# Tuning a nanobody against Lactobacillus 50S ribosomal protein L7

The surface this nanobody covers on 50S ribosomal protein L7 from Lactobacillus centres on a helix, where a leucine sits between two glutamates with a glutamine about a turn away. Neighbouring loops and the start of the chain form the rim.

Target sequence: MHNRKKIINFLGLIQRAGKIVSGTDLVVSSIKTGKVKLVIIASDLSKATRQEIEALAQKKGLPIIDEFSELEISQAIGKTRKVLAVSDLGFSKAIQKKLNEGV

Starting nanobody: QVQLVESGGGLVQAGGSLRLSCAASGISLSTSLMGWYRQAPGKERELVAGISPSGGSTYYADSVKGRFTISRDNAKNTVYLQMNSLKPEDTAVYYCAAVDLLRGSPEYWGQGTQVTVSS

Folding the sequences together gives this model.
């Protein structure tokens, strides 16, 4: 059907595996310390916060996924969040593969 | 045309309760992820509660956990937010939002309902 539902469910799995950092401040600090492999930002994130995170991710060469709303991201991890970071390379690659397969 | 119409807002004293309703037309909520957002004066809009299409999964902002309960009645195509133990900081315009995960629909928003909590 749609990779959106599959990806949302997979983010829940990654959260339960302890490989998601969430919340703007904690994600920003995690990018700076080099533990992040993928950044996920809400499609409805404020312009200022989006620009800050995009600049940091670009500096570190990190991929960004921005096609999910805050409501969808929050459903995936079971708490209200606008920004996520995946700290595991394998999970990061798997998410990106699932996005490509939904085409 | 999709419409979300919020109702049930008003003025209430601190410690009181209100129940918000969000009635939908033009979209089936049985296949939609639903949420309540709020926006206080001078603040960015924040998500306070969300519920899965089936109602089996709910989540809340830390500021409202234990006080607010989101629920849905898919037969009435309506989502509710029960707000108990209201505080002045809960004062905001409350918006209902919907996303149909199966059809990839755009996010839909209501016009909002004012909740004012006096001390």
């Amino acid at each position: 059907m749609h990779n959106r539902k599959k990806i949302i469910n997979f983010l829940g799995l990654i959260q339960r595996a302890g490989k998601i950092v969430s919340g703007t401040d904690l994600v920003v600090s995690s990018i700076k310390t080099g533990k992040v492999k993928l950044v996920i930002i809400a499609s409805d994130l404020s312009k200022a916060t989006r620009q800050e995170i995009e600049a940091l991710a670009q500096k570190k060469g990190l991929p960004i996924i921005d096609e999910f709303s805050e409501l969808e991201i929050s459903q995936a991890i079971g708490k209200t969040r606008k920004v996520l970071a995946v700290s595991d390379l394998g999970f990061s690659k798997a998410i990106q593969k699932k996005l490509n397969e939904g085409v | 045309q999709v419409q979300l119409v919020e109702s049930g807002g008003g003025l209430v004293q601190a410690g009181g309760s209100l129940r918000l309703s969000c009635a939908a037309s033009g979209i089936s909520l049985s296949t939609s992820l639903m949420g309540w957002y709020r926006q206080a004066p001078g603040k960015e809009r924040e998500l306070v509660a969300g519920i899965s299409p089936s109602g089996g999964s709910t989540y809340y902002a830390d500021s409202v956990k234990g006080r607010f309960t989101i629920s849905r009645d898919n037969a009435k195509n309506t989502v509710y937010l029960q707000m108990n133990s209201l505080k002045p900081e809960d004062t905001a315009v409350y918006y209902c939002a919907a996303v149909d995960l199966l059809r990839g629909s755009p996010e839909y928003w209501g016009q909002g309902t004012q909740v004012t909590v006096s001390s």

All structures and binding effects described here come from computation, and none has been measured. Numbering runs sequentially along each chain and follows no antibody scheme.

At the outset, binder Leu33, Leu47 and Val99 rest against the target helix, between them covering Glu70, Leu71, Glu72 and Gln75. Binder Tyr37 and Tyr59 hydrogen-bond to the backbone of target Leu71, and binder Glu44 forms a salt bridge with target Lys82. Each variant is built from and compared with the best design so far, called the incumbent.

1. Can you tell whether G35I in CDR1, together with S57Y in CDR2, improves affinity? Result: No, predicted affinity drops sharply. Binder Gly35 originally grazes target Leu71, and binder Ser57 grazes target Gln75. The variant cannot be placed reliably on the target. Added bulk may crowd the helix, but either swap could be responsible.

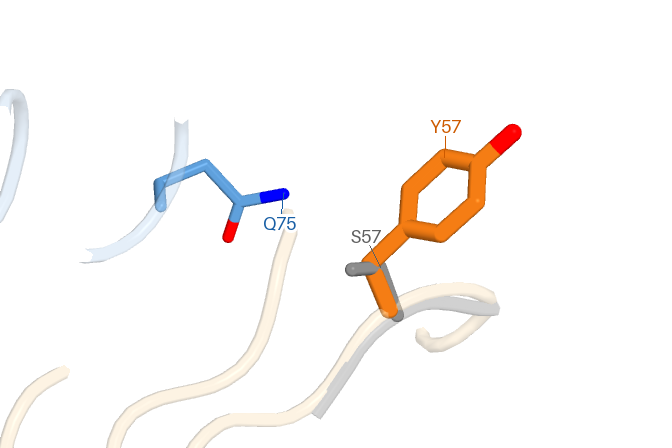
S57Y near target Gln75, with the variant laid onto the earlier pose; close-ups show the old side chain in gray, the new one in orange and target residues in blue. Each close-up shows one of several predicted models, with close polar atoms joined by dashes; a bond that most other predictions lack is treated as absent in the text.

2. How should V99R, in CDR3, rank against the incumbent? Result: Far below it in predicted binding. Binder Val99 lies against target Glu72, so arginine might seem to offer a salt bridge, yet no dependable binding arrangement emerges. The site probably lacks room for a long, charged side chain.

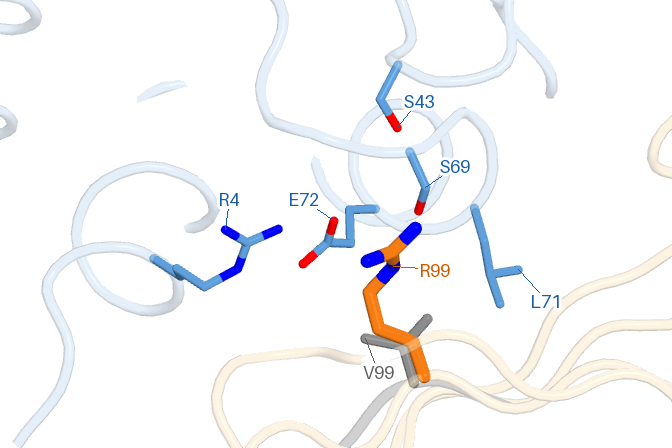
V99R overlaid on the earlier pose, with target Arg4, Ser43, Ser69, Leu71 and Glu72.

3. Say we engineer E107P into CDR3. Gain, loss, or no real change? Result: A predicted gain. Binder Glu107 sits near the similarly charged target Asp44, whereas proline is neutral and nestles against target Ser69. Relief of repulsion is a likely cause. Binder Tyr37 also trades its hydrogen bond to the target Leu71 backbone for bonding and packing with target Glu70, and binder Val99 gains contact with target Leu71. E107P is carried forward.

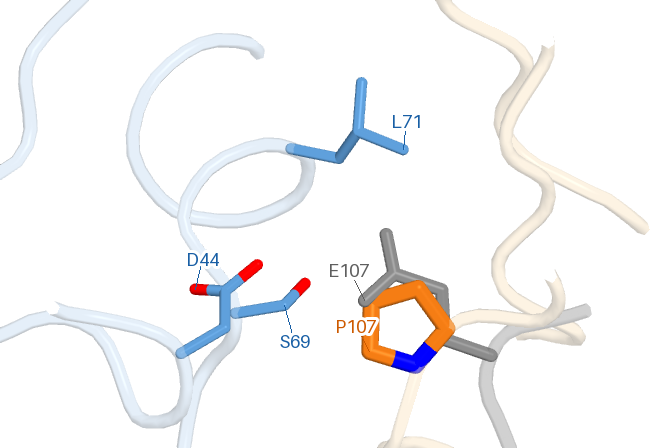
E107P with target Asp44, Ser69 and Leu71.

4. Does G104R, in CDR3, retain, exceed or fall short of the incumbent's binding? Result: It retains it in the model. The binder's glycine brushes target Arg4, and the arginine only brushes target Met1. Neither makes a substantial contact, and the incumbent stays.

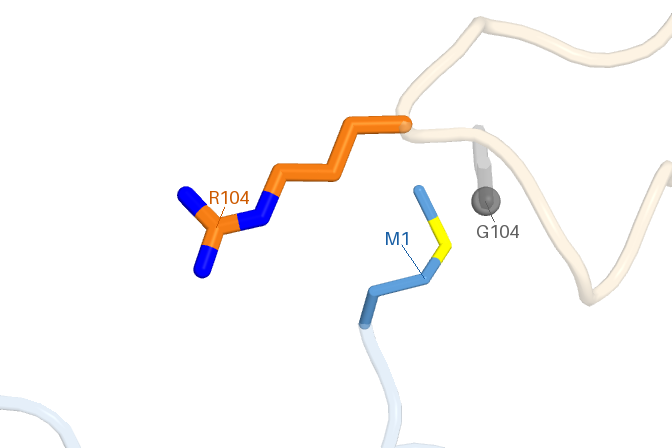
G104R near target Met1, with the old binder laid onto the new pose.

5. Do S52R in CDR2 and S105P in CDR3 make the binder less effective? Result: No, it is predicted to be about equally effective. Both serines touch the target only lightly. Binder Arg52 lies against target Gln75 and hydrogen-bonds to its backbone, while binder Pro105 meets target Arg4 and Ser69. However, binder Tyr59 loses its bond to the target Leu71 backbone, perhaps cancelling the gains. Neither swap is kept.

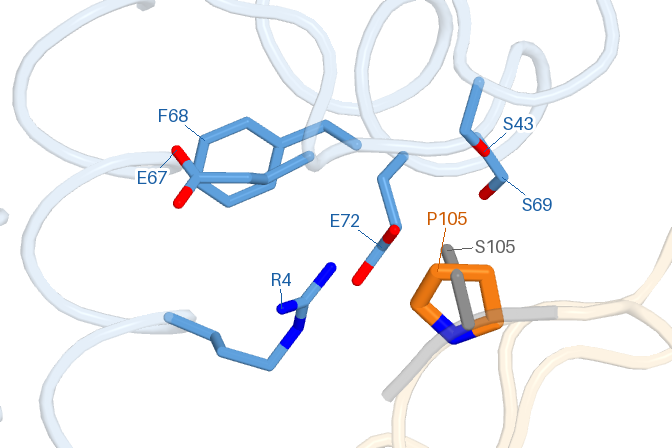
S105P with target Arg4, Ser43, Glu67, Phe68, Ser69 and Glu72.

6. Does S52G, in CDR2, compromise binding? Result: No, it is a predicted improvement. Binder Ser52 scarcely reaches target Gln75, but glycine hydrogen-bonds to it through the binder's backbone. Removing the side chain may let the loop approach more closely or bend more freely. S52G joins E107P in the incumbent.

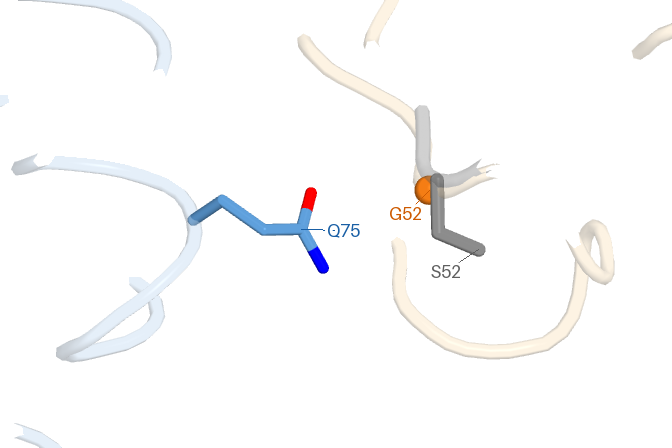
S52G beside target Gln75.

7. Would you expect L101I, in CDR3, to improve affinity? Result: No, computed affinity is steady. Binder Leu101 skims target Ile8, and isoleucine finds no lasting contact, so there seems little to lose. Binder Tyr59 picks up contact with target Lys79 without evident benefit. The swap is set aside.

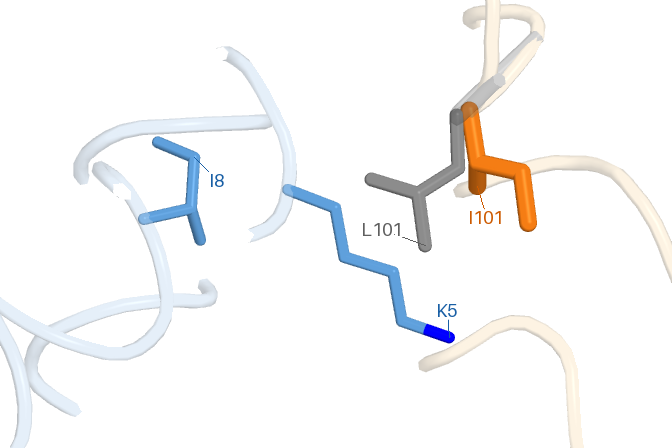
L101I with target Lys5 and Ile8.

8. Where does a variant with S57N in CDR2 and A98L in CDR3 rank? Result: Below the incumbent in modelled binding. Before and after, binder position 57 only grazes target Gln75, and binder position 98 only grazes target Leu71. These contacts do not explain the loss or show which swap causes it.

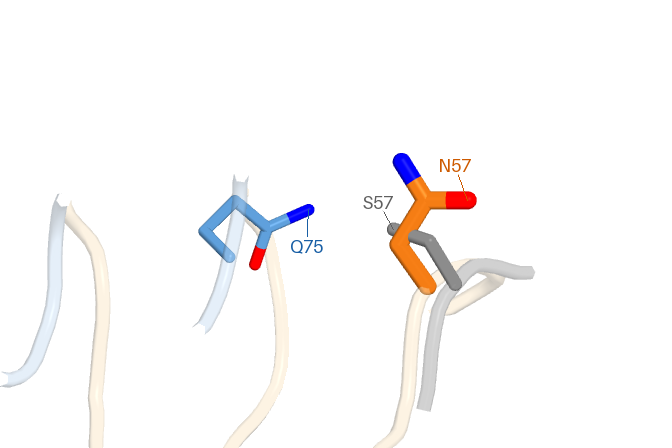
S57N beside target Gln75.

9. Suppose we put I51H into CDR2. Gain, loss, or no real change? Result: No real change is predicted. Isoleucine and histidine both make only glancing contact with target Gln75, which suggests this side chain contributes little directly. The incumbent keeps Ile51.

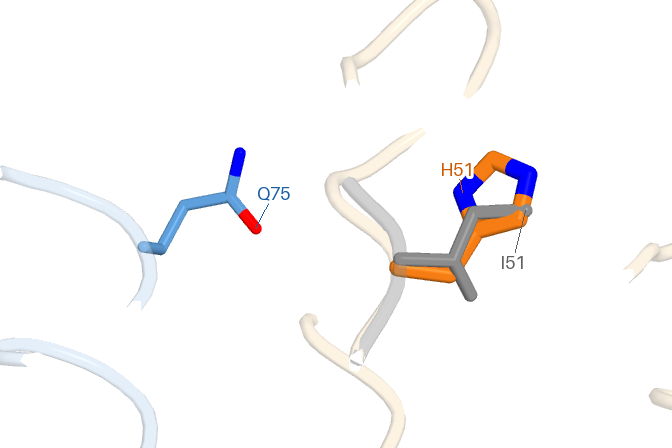
I51H near target Gln75.

10. Does G52H, in CDR2, match, exceed or fall short of the incumbent? Result: Its predicted binding falls short. Histidine rests against target Gln75, but the backbone hydrogen bond made by binder Gly52 disappears. That bond may matter more than size alone, since the bulky arginine in variant 5, paired with S105P, bonds to the same glutamine and does about as well as serine.

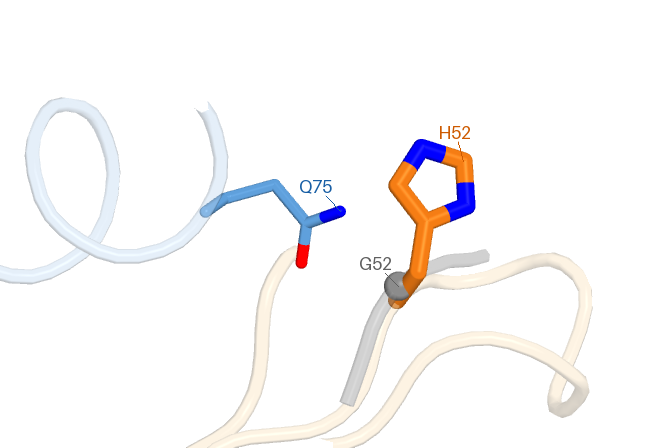
G52H beside target Gln75.

11. Does S57E, in CDR2, render the binder less effective? Result: No, it is about equally effective in the model. The serine's light touch on target Gln75 becomes a hydrogen bond from the binder's backbone, and binder Tyr59 gains contact with target Lys79. Extra contacts need not add up to a better design, and Ser57 stays.

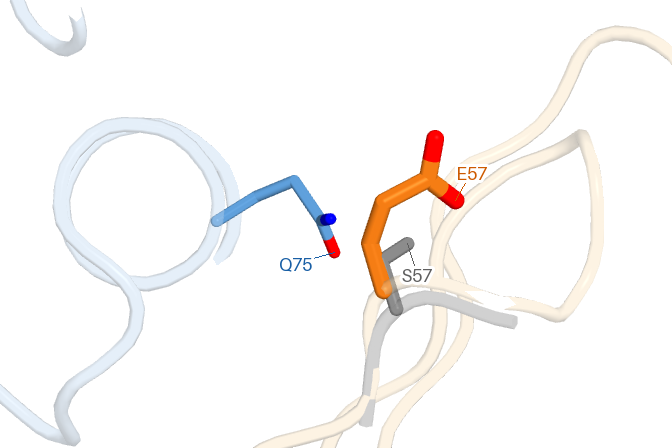
S57E beside target Gln75.

12. Does A97R, at the base of CDR3, compromise binding? Result: Yes, severely, according to the prediction. Binder Ala97 lies just within reach of target Leu71, and with arginine the model finds no convincing fit. A large, charged group is probably hard to accommodate so near that hydrophobic residue.

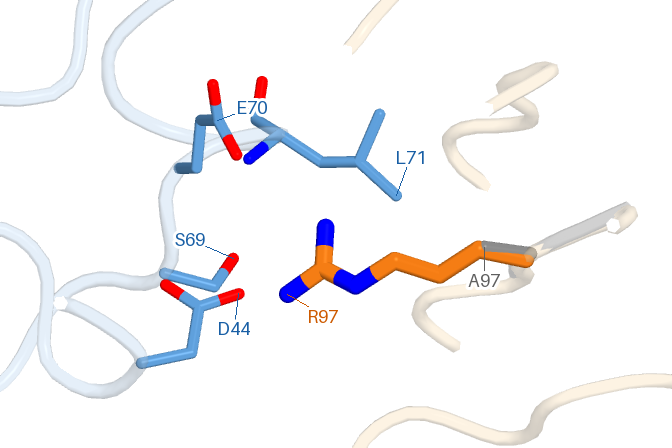
A97R overlaid on the earlier pose, with target Asp44, Ser69, Glu70 and Leu71.

13. Can you say whether R103T, in CDR3, improves affinity? Result: No, predicted affinity drops. Binder Arg103 has no persistent target contact in this incumbent, and threonine merely brushes target Met1. The contacts leave this loss unexplained.

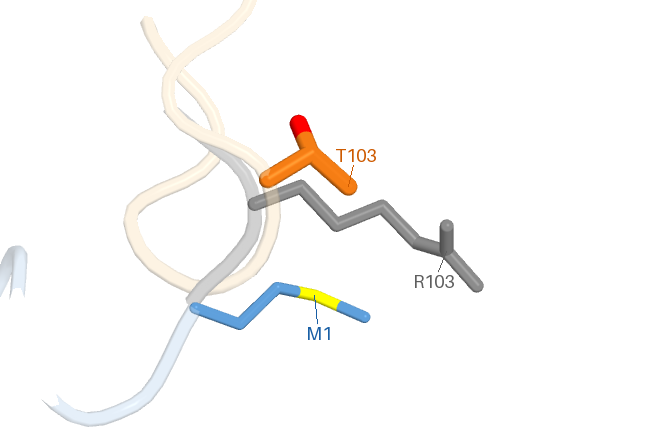
R103T near target Met1.

14. How should V99T, in CDR3, be ranked? Result: Below the incumbent in computed binding. Binder Val99 fits against target Leu71 and Glu72. Threonine only skims these and target Ser69, and the binder shifts on the target. Since threonine is close to valine in shape but has a hydroxyl in place of a methyl, the site appears to prefer a nonpolar surface.

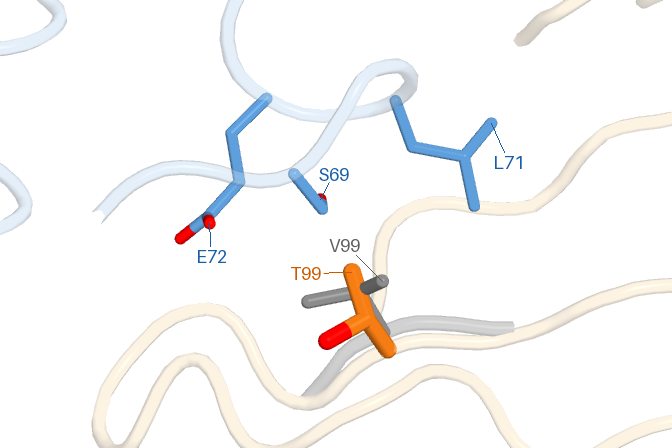
V99T with target Ser69, Leu71 and Glu72.

15. Say we combine M34A in CDR1 with L101S in CDR3. Gain, loss, or no real change? Result: A computed gain. Binder position 34 grazes target Leu71 before and after, while binder position 101 exchanges a faint contact with target Ile8 for one with target Lys5. These contacts do not account for the gain, and neither swap can take sole credit. Both are carried forward. In this new incumbent, binder Ser57 hydrogen-bonds to target Gln75, and the backbone of binder Arg103 bonds to target Arg4.

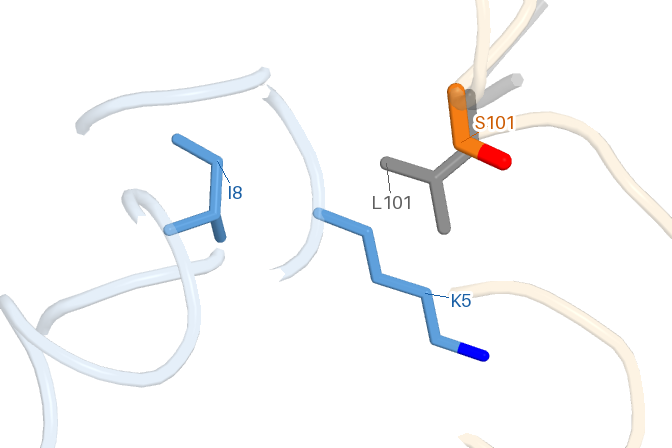
L101S with target Lys5 and Ile8.

16. With L33K in CDR1 and R103L in CDR3, does the binder retain, exceed or fall short of the incumbent's binding? Result: It is predicted to fall far short. Binder Lys33 still lies against target Glu72 and Gln75, as leucine does, but binder position 103 loses its backbone bond to target Arg4. Binder Tyr37 also stops packing against target Glu70, and binder Ser57 loses its bond to target Gln75. These scattered losses may explain the drop, though the two swaps cannot be separated.

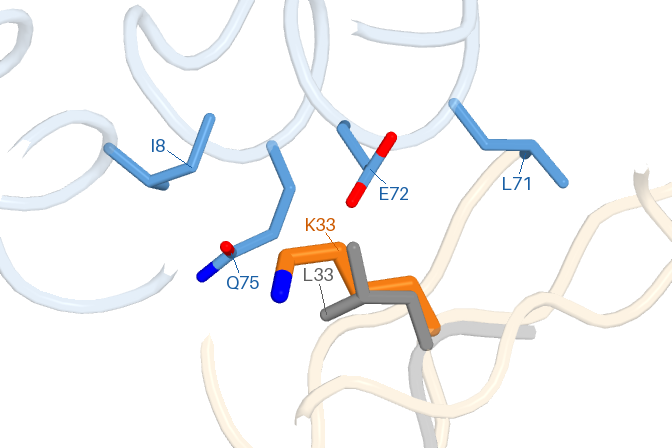
L33K with target Ile8, Leu71, Glu72 and Gln75.

17. Do G35A in CDR1 and R103K in CDR3 leave the binder less effective? Result: Yes, it is modelled as less effective. Binder Ala35 presses on target Leu71, which glycine only grazes, but binder Tyr37 and Leu47 lose their packing against that leucine. Binder Lys103 lacks the backbone bond to target Arg4, and the bond from binder Ser57 to target Gln75 also goes. The added methyl may displace better contacts, although R103K could contribute too.

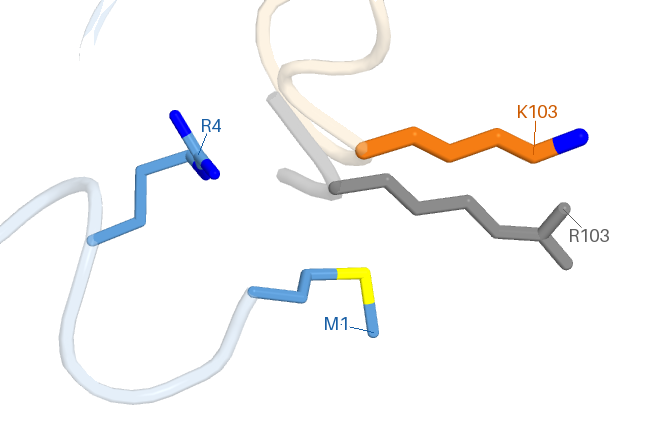
R103K with target Met1 and Arg4.

18. Does S32M, in CDR1, compromise binding? Result: No, predicted binding matches the incumbent's. Neither side chain keeps contact with the target. Elsewhere, binder Ser101 gains a backbone bond to target Arg4 and contact with target Glu72, to no clear advantage. The swap is not kept.

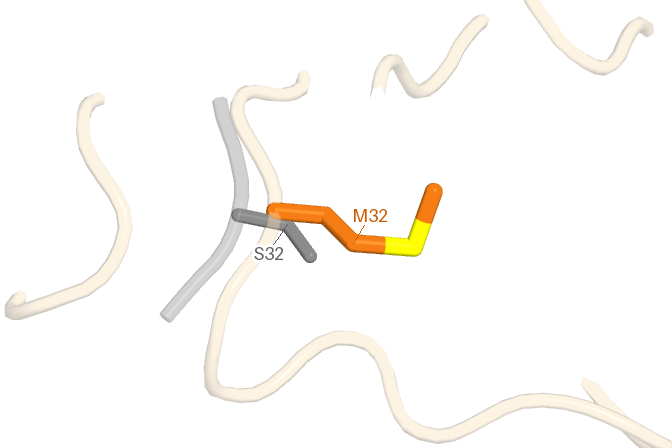
S32M, with no target residue close enough to be drawn.

19. Would you say that Y59K, in CDR2, improves affinity? Result: No, expected affinity falls steeply. Binder Tyr59 spreads across target Ser74, Gln75, Gly78 and Thr80, where the helix gives way to a loop. With lysine, the binder has no well-defined placement. A thin, flexible, charged chain probably cannot replace the broad aromatic ring.

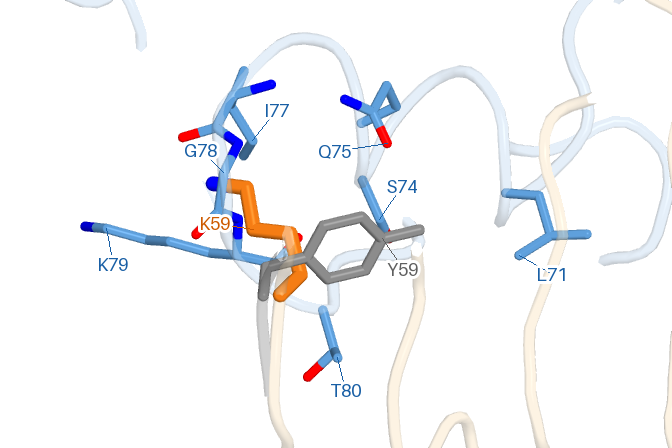
Y59K overlaid on the earlier pose, with target residues including Ser74, Gln75, Gly78 and Thr80.

The best design overall carries M34A, S52G, L101S and E107P. It is predicted to bind far better than the starting nanobody, and its interface is modelled with confidence.

Final nanobody: QVQLVESGGGLVQAGGSLRLSCAASGISLSTSLAGWYRQAPGKERELVAGIGPSGGSTYYADSVKGRFTISRDNAKNTVYLQMNSLKPEDTAVYYCAAVDSLRGSPPYWGQGTQVTVSS

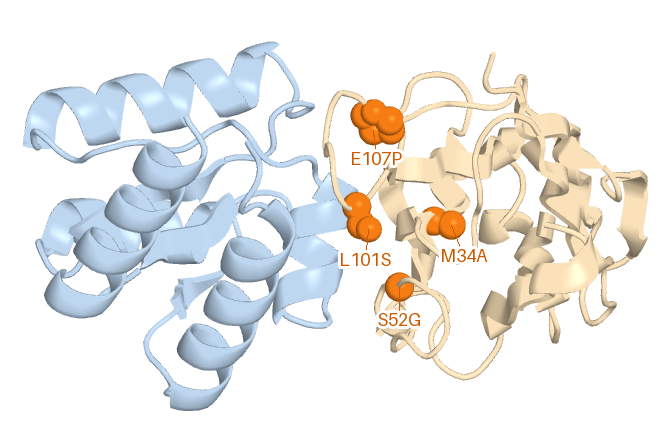
The final complex, with the target in pale blue, the binder in pale orange and side chains that differ from the start as orange spheres.

The predictions favor a close, largely nonpolar fit around the target helix. Binder Tyr37, Leu47 and Val99 surround target Leu71, binder Leu33 covers target Glu72 and Gln75, and binder Tyr59 lies across the end of the helix. Among the residues tried, position 99 does best with compact, nonpolar valine and position 59 with an aromatic ring.

Polar contacts complete the modelled interface. Binder Tyr37 bonds to target Glu70, binder Glu44 pairs with target Lys82, and the backbone of binder Arg103 bonds to target Arg4. Target Gln75 is held by the binder's Ser57 and Gly52 backbone. Framework positions 37, 44 and 47 are never swapped, so their importance is inferred from contacts alone.

The predictions also favor glycine at binder position 52, arginine at 103, and neutral proline at 107 in place of an acid near target Asp44. They argue against long, positively charged side chains at binder positions 59, 97 and 99. Less certainly, because the evidence comes from paired swaps, they discourage lysine at 33 and side chains larger than glycine's at 35.